# Designing a nanobody against ribosome-binding factor A

Our target is ribosome-binding factor A from a Planctomycetaceae bacterium.

Target sequence: MSSRRLARMAQAIRESVSSAILSELKDPRVQDVTVVGVDVAGDLRSALVRVTVRGDAKSQSLTLHGLRSARGFLQSRIGDRLKTRYTPVLEFALDDEARQHLEAAQLLKEIEQERILSVETSEESMDSD

Starting nanobody, numbered sequentially along the chain: QVQLVESGGGLVQAGGSLRLSCVVSGSISRYWNMGWYRQAPGKQRELVAAIDSDGSTYYVDSVKGRFTISKDNAKKTVYLQMNSLKPEDTADYFCNLNEYSPRGESVWGQGTQVTVSS

A model of the two together, with the target as the first chain:
């Protein structure tokens, strides 16, 4: 995958997600969120959406859960815009200094592993149907 | 318009249980999230538990292990099972629905009072 194609896809995802947060996600949990960047995996199967969230750690965790609840909707909107055969799976993470130093592929692995562990350590009712 | 009707509140002794129900009237989009919030007198409304259209759940720490949120898609109803109730759980409980669509809305019910006596 060329770097120009990845950058174009990342920008399209950034624009779609940012617009949806502003105008379509009227969820009390999703407040004070700014999309600061998007990293698309080279195989186009996943994209990391990096956000800043104002507030303390509990507010940030709650907002991330709200964004994840909207994942299907956001992926649907991106699919309509990109007009590709499939849409990358969106992952959401806080943008902080430690994460800025990681390779996109490694960070996506860490976020995916954290998401899996969160599901496994949360109530079993967290399984998706 | 979508409307929410809560029920199941009441007076219960500490250690007791209640089950709150939230019935959704009208059509809802494919992508949604519902949650239970509570507000005690003089305090701000706070999230208690949430469930989304794919069944993923979230709980605040103060209710983990005691409260369970669940849904029945056929009845368009979301439940909050509250066990091991404590006096600090006393509050008005509100159901919230967030529809994720181009005309997405955040809808609130009227509330149902839960009072836990010592």
């Amino acid at each position: 995958m060329s770097s120009r194609r990845l950058a174009r896809m990342a920008q399209a995802i950034r624009e779609s997600v940012s617009s949806a947060i502003l105008s379509e996600l009227k969820d009390p949990r999703v407040q004070d969120v700014t999309v600061v960047g998007v990293d698309v995996a080279g195989d186009l199967r996943s994209a990391l959406v990096r956000v800043t969230v104002r507030g303390d750690a509990k507010s940030q965790s709650l907002t991330l859960h709200g964004l994840r609840s909207a994942r299907g909707f956001l992926q649907s909107r991106i699919g309509d815009r990109l007009k590709t055969r499939y849409t990358p799976v969106l992952e959401f993470a806080l943008d902080d200094e430690a994460r800025q130093h990681l390779e996109a592929a490694q960070l996506l692995k860490e976020i995916e592993q954290e998401r899996i562990l969160s599901v496994e350590t949360s109530e079993e009712s967290m399984d998706s149907d | 318009q979508v409307q929410l009707v809560e029920s199941g509140g009441g007076l219960v002794q500490a250690g007791g249980s209640l089950r709150l129900s939230c019935v959704v009237s009208g059509s809802i989009s494919r992508y949604w999230n519902m949650g239970w919030y509570r507000q005690a007198p003089g305090k701000q409304r706070e999230l208690v538990a949430a469930i989304d259209s794919d069944g993923s759940t979230y709980y605040v720490d103060s209710v983990k292990g005691r409260f369970t949120i669940s849904k029945d898609n056929a009845k368009k109803t979301v439940y909050l099972q509250m066990n091991s109730l404590k006096p600090e759980d006393t509050a008005d409980y509100f159901c919230n629905l967030n529809e994720y669509s181009p005309r997405g809305e955040s809808v609130w019910g009227q509330g149902t009072q839960v009072t836990v006596s010592s």

Every structure and outcome we discuss is a model's prediction, with no experiment behind it.

## 1. Positions 31 and 59

We begin with leucine in place of both Tyr31 and Tyr59 of the nanobody, and the design ranks far lower. Tyr31, in CDR1, lies against the target's helix at Gly72, Phe73 and Ser76, while Tyr59 makes no steady contact. With the leucines, the model cannot place the binder reliably. Losing the ring at 31 is a plausible cause, though the changes come together. We keep the starting design.

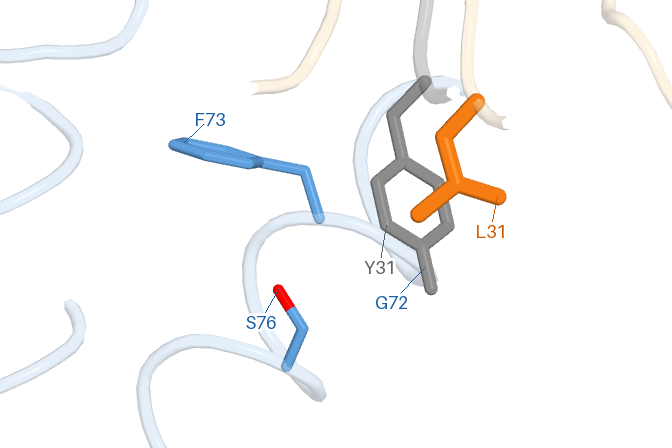
Leucine in place of Tyr31 beside target Gly72, Phe73 and Ser76, with the old side chain gray, the new one orange and the target blue. Each close-up shows one of several predicted models, with close polar atoms joined by dashes; the description keeps to bonds found in a majority of the models.

## 2. Position 98

Tyrosine in place of Asn98 is strongly disfavored by the calculation. This CDR3 asparagine rests on Asp27, in a loop of the target. With tyrosine, no convincing complex emerges, perhaps because the ring has too little room.

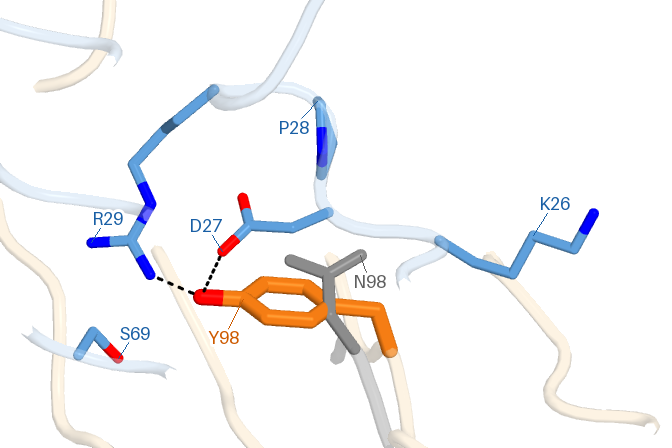
Tyrosine in place of Asn98, near the target loop from Lys26 to Arg29.

## 3. Positions 98 and 100

Now take alanine in place of Asn98 and histidine in place of Tyr100. This design ranks higher. Ala98 touches the target's Lys26 as well as Asp27, and the binder's Trp108 reaches target Pro28. His100 keeps the target's Leu25 and Phe73, but gives up tyrosine's other contacts, including hydrogen bonds to Asp27 and Arg29. Smaller side chains may let the loop settle closer. We carry both forward, without knowing which helps.

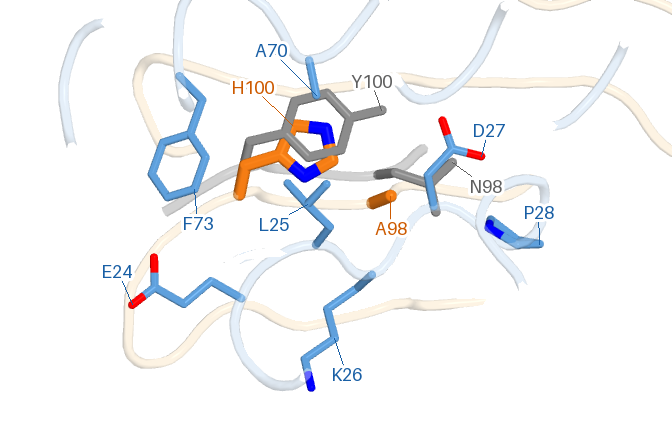
Alanine in place of Asn98 and histidine in place of Tyr100, with target Glu24 through Pro28 and Phe73.

## 4. Positions 31 and 100

With valine in place of Tyr31 and methionine in place of His100, the design comes out far behind in the prediction. Both old rings touch the target's Phe73, and without them the binder has no dependable position. That phenylalanine may prefer aromatic neighbors.

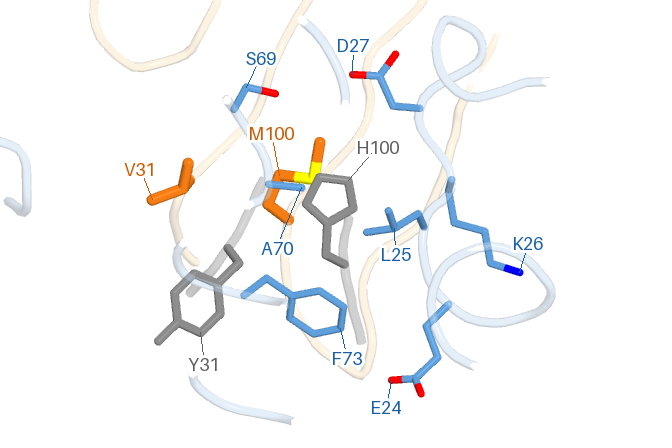
Valine in place of Tyr31 and methionine in place of His100, with target residues including Leu25 and Phe73.

## 5. Position 33

Methionine in place of Asn33 is predicted to destabilize the complex severely. The CDR1 asparagine hydrogen-bonds to the target's Arg29 and Ser69, whereas methionine only leans on Asp27 and Pro28. The binder's Ala98 and Ser106 also lose loop contacts, although His100 gains one. This spot appears to suit a compact polar group.

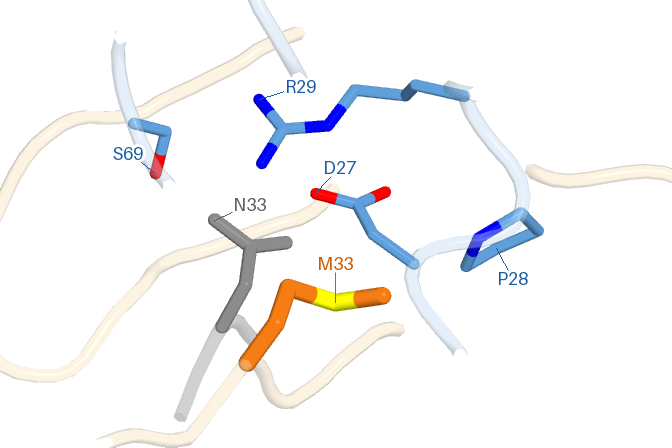
Methionine in place of Asn33, among target Asp27, Pro28, Arg29 and Ser69.

## 6. Positions 56 and 98

Next come lysine in place of Ser56 and glutamate in place of Ala98. By the model, this design is much less likely to bind. Ser56 has no steady target partner, but Ala98 sits against the target's Lys26 and Asp27. Glutamate could crowd that loop and repel the aspartate, though the new complex is too uncertain to tell us.

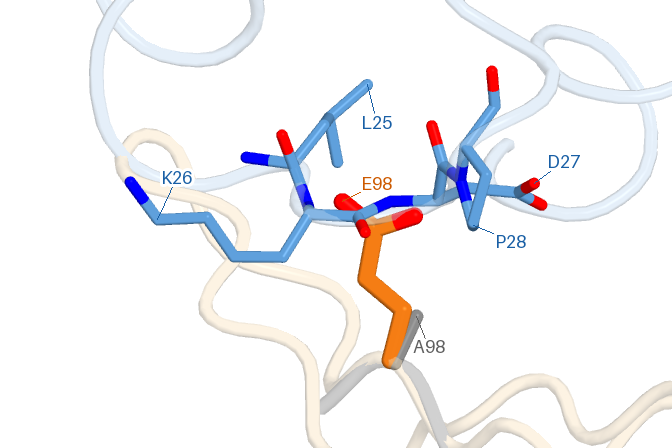
Glutamate in place of Ala98, laid onto the earlier pose beside target Leu25 through Pro28.

## 7. Positions 100 and 101

Serine in place of His100, with arginine in place of Ser101, ranks far lower. His100 covers the target's hydrophobic Leu25 and Phe73, while Ser101 just grazes Glu24 and Phe73. The model finds no trustworthy arrangement afterward. Serine may be too small for that patch, or arginine too large beside it.

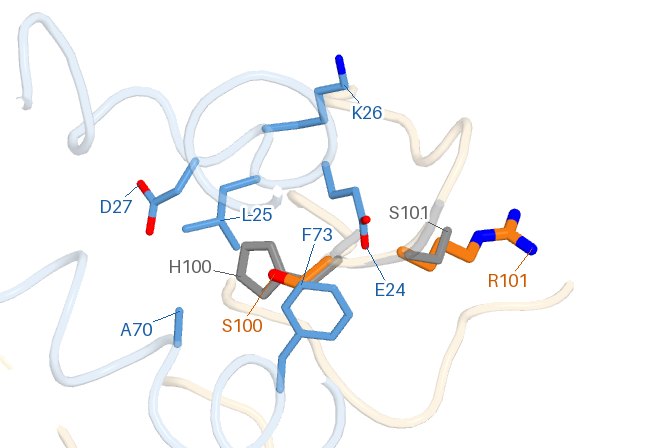
Serine in place of His100 and arginine in place of Ser101, near target Glu24, Leu25 and Phe73.

## 8. Position 106

What about isoleucine in place of Ser106? The calculation disfavors it. Both side chains touch the target's Lys26, but only serine can hydrogen-bond to its backbone. The binder's His100 and Ser101 gain hydrogen bonds to the target backbone, yet Asn96, Ala98 and Trp108 lose loop contacts. Apparently the losses weigh more.

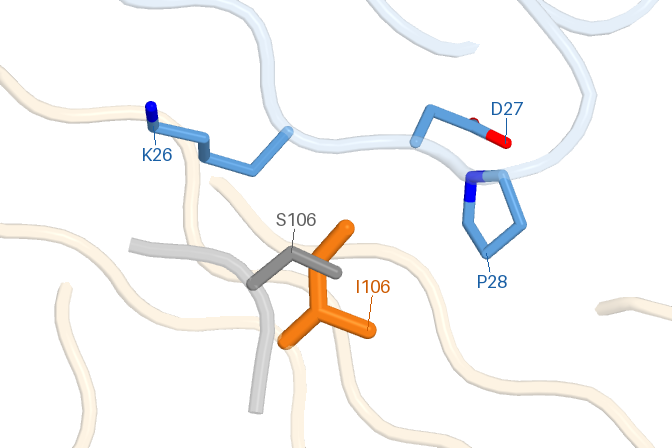
Isoleucine in place of Ser106, beside target Lys26, Asp27 and Pro28.

## 9. Positions 58 and 101

Tryptophan in place of Tyr58 and alanine in place of Ser101 come out behind in the prediction. In CDR2, tryptophan keeps tyrosine's contacts with target Leu62 and His65 and adds a hydrogen bond to His65. Alanine, like serine, hardly meets the target. These contacts don't explain the drop.

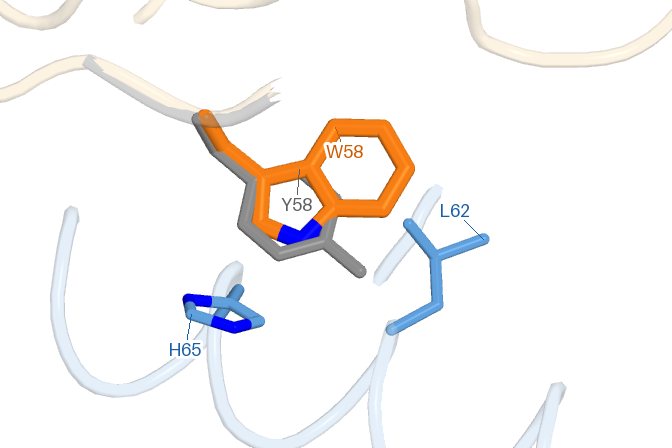
Tryptophan in place of Tyr58 at target Leu62 and His65, with the old binder laid onto the new pose.

## 10. Position 101

Glycine in place of Ser101 is predicted to stabilize the complex. Where serine only brushes the target, glycine forms a backbone-to-backbone hydrogen bond with Glu24. The binder's His100 now hydrogen-bonds to the backbone of target Lys26, and Asn33 switches its target partner from Arg29 to Asp27. Having no side chain probably lets CDR3 bend closer here. This becomes the best design so far.

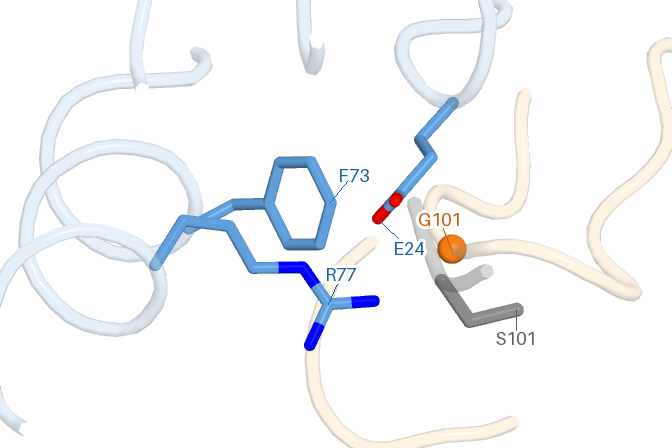
Glycine in place of Ser101, near target Glu24, Phe73 and Arg77.

## 11. Positions 33 and 106

Put tyrosine in place of Asn33 and glutamate in place of Ser106, and the design ranks far lower. Tyr33 spreads over the target's Asp27, Pro28 and Arg29 without asparagine's hydrogen bond, while position 106 stays marginal. The binder shifts: its Asp52 gains a salt bridge to target Arg29, but its Tyr31 leaves the helix. Bulk at 33 may be prying CDR1 away.

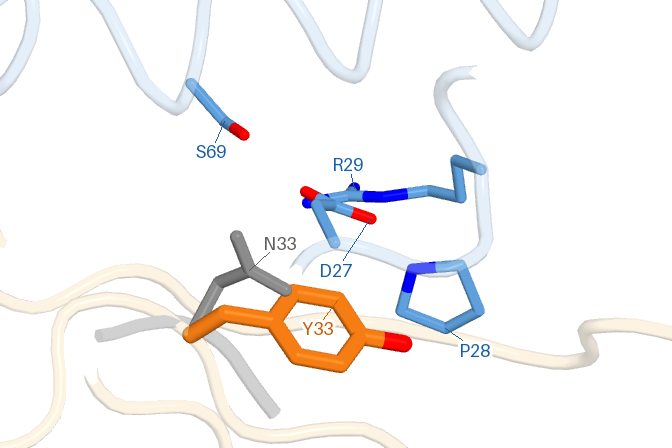
Tyrosine in place of Asn33, with target Asp27, Pro28, Arg29 and Ser69.

## 12. Positions 99 and 101

Here we have threonine in place of Glu99 and histidine in place of Gly101, a pair the calculation strongly disfavors. Position 99 scarcely reaches the target either way. The hydrogen bonds from positions 101 and 100 to the backbone of target Glu24 and Lys26 disappear, and new contacts elsewhere seemingly cannot compensate.

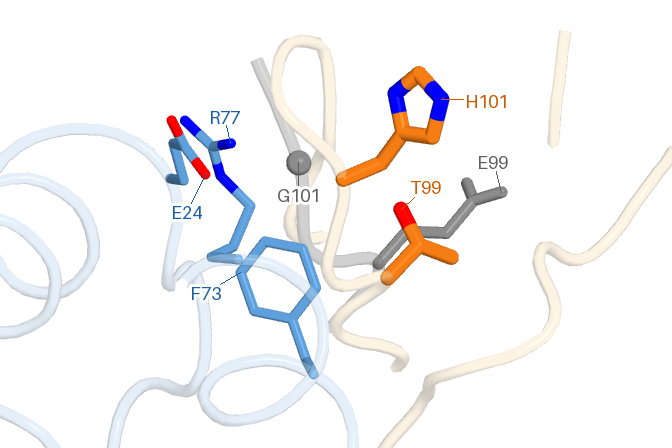
Threonine in place of Glu99 and histidine in place of Gly101, near target Glu24, Phe73 and Arg77.

## 13. Positions 33 and 100

Serine in place of Asn33, with tyrosine in place of His100, comes out ahead in the prediction. The binder repositions, and Ser33 hydrogen-bonds to the target's Arg29 instead of Asp27. Positions 98 and 100 let go of target Lys26, but Tyr100 keeps Leu25, Asp27 and Phe73, extends to Ser69 and Ala70, and hydrogen-bonds to Asp27. The smaller serine may leave room for the larger ring, though we cannot divide the credit. Both changes stay.

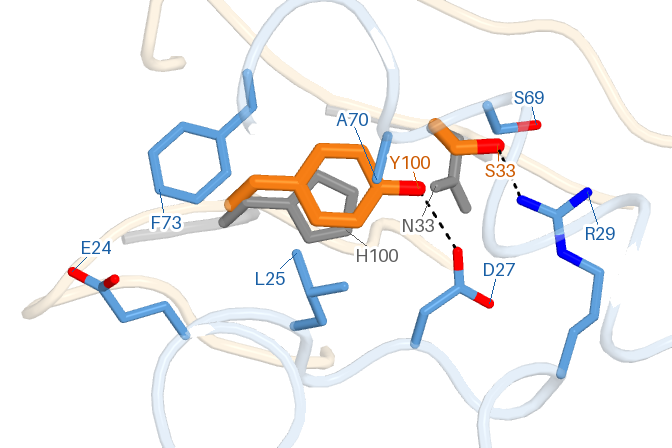
Serine in place of Asn33 and tyrosine in place of His100, with target Leu25, Asp27, Arg29, Ser69, Ala70 and Phe73.

## 14. Positions 33 and 101

Asparagine in place of Ser33 and serine in place of Gly101 make binding much less likely, by the model. Position 33 trades its hydrogen bond with target Arg29 for one with Ser69, and position 101 loses its backbone bond to target Glu24. The latter fits what we saw for glycine alone, but both changes could contribute.

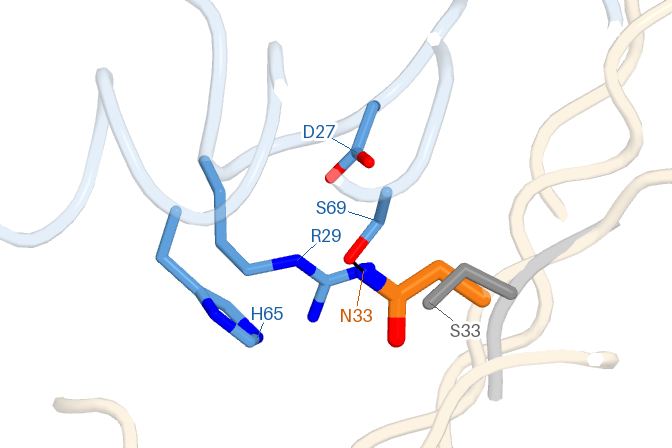
Asparagine in place of Ser33, among target Asp27, Arg29, His65 and Ser69.

## 15. Position 98

With lysine in place of Ala98, the design ranks far lower. Alanine touches the target's Asp27, so you might expect a positive charge to help, yet the model cannot settle on a complex. Taken with tyrosine and glutamate, this suggests that size matters more than charge here.

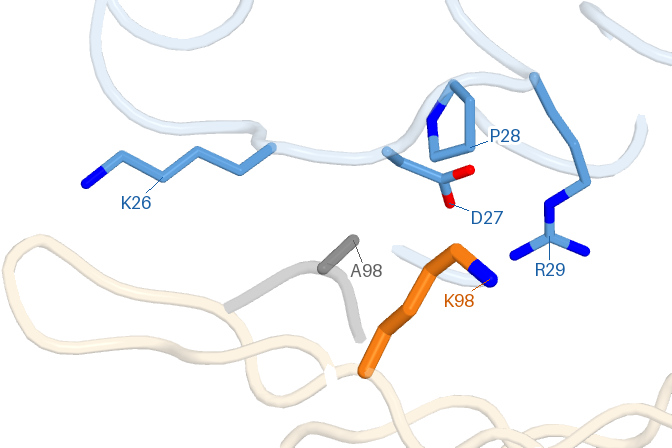
Lysine in place of Ala98, beside the target loop from Lys26 to Arg29.

## 16. Position 52

Glutamate in place of Asp52 is predicted to destabilize the complex. The longer CDR2 side chain keeps its contact with target Ser69 and forms a salt bridge with Arg29, but the binder's Tyr100 loses touch with Ser69. The salt bridge may not repay that disturbance.

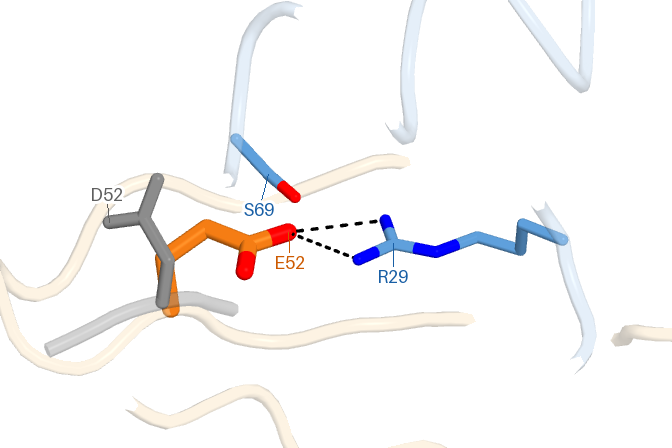
Glutamate in place of Asp52, with target Arg29 and Ser69.

## 17. Positions 101 and 106

Asparagine in place of Gly101, with aspartate in place of Ser106, comes out far behind in the prediction. Asp106 touches the target's Lys26 as serine does, gaining no salt bridge. Asn101 loses the backbone bond to target Glu24, which seems the likelier cause.

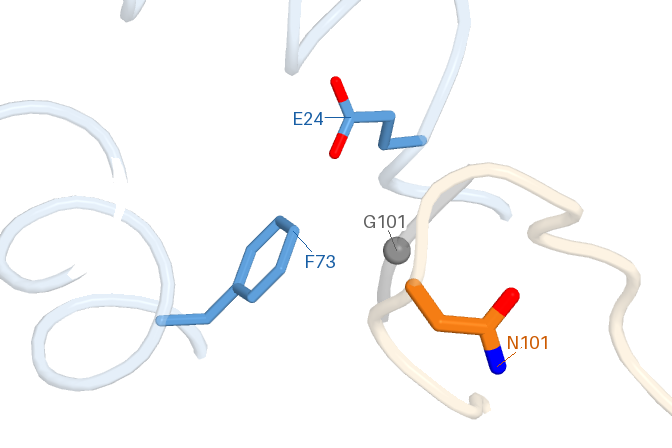
Asparagine in place of Gly101, near target Glu24 and Phe73.

## What this target wants

The best overall is design 13, which ranks far higher than the start. It has serine in place of Asn33, alanine in place of Asn98 and glycine in place of Ser101.

Final sequence: QVQLVESGGGLVQAGGSLRLSCVVSGSISRYWSMGWYRQAPGKQRELVAAIDSDGSTYYVDSVKGRFTISKDNAKKTVYLQMNSLKPEDTADYFCNLAEYGPRGESVWGQGTQVTVSS

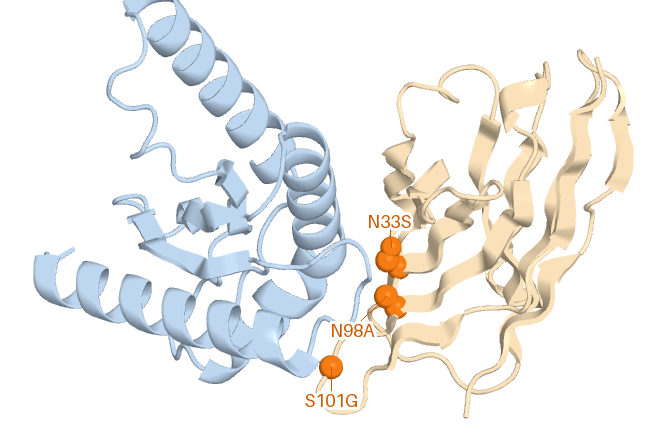
The final complex, with the target pale blue, the binder pale orange and the side chains that differ from the start as orange spheres.

The predictions favor aromatic side chains against the target's helical surface: the binder's Tyr31 on Gly72, Phe73 and Ser76, its Tyr58 on His65, and its Tyr100 bridging from that surface to Leu25 and Asp27 in the loop. The binder's Tyr37, Asn96 and Trp108 gather around target Pro28, while its Leu47 meets Arg29 and Leu62.

Along the target loop, they favor small binder residues: alanine at 98, serine at 33 and 106, and glycine at 101, the only residue whose benefit we see in isolation.

They disfavor bulk at 33 and 98, replacing Gly101, and lengthening Asp52. Designs without a ring at 31 or 100 also rank far lower, though each carries a second change. And in these predictions, a new hydrogen bond or salt bridge is no guarantee of progress, especially when existing packing is lost with it.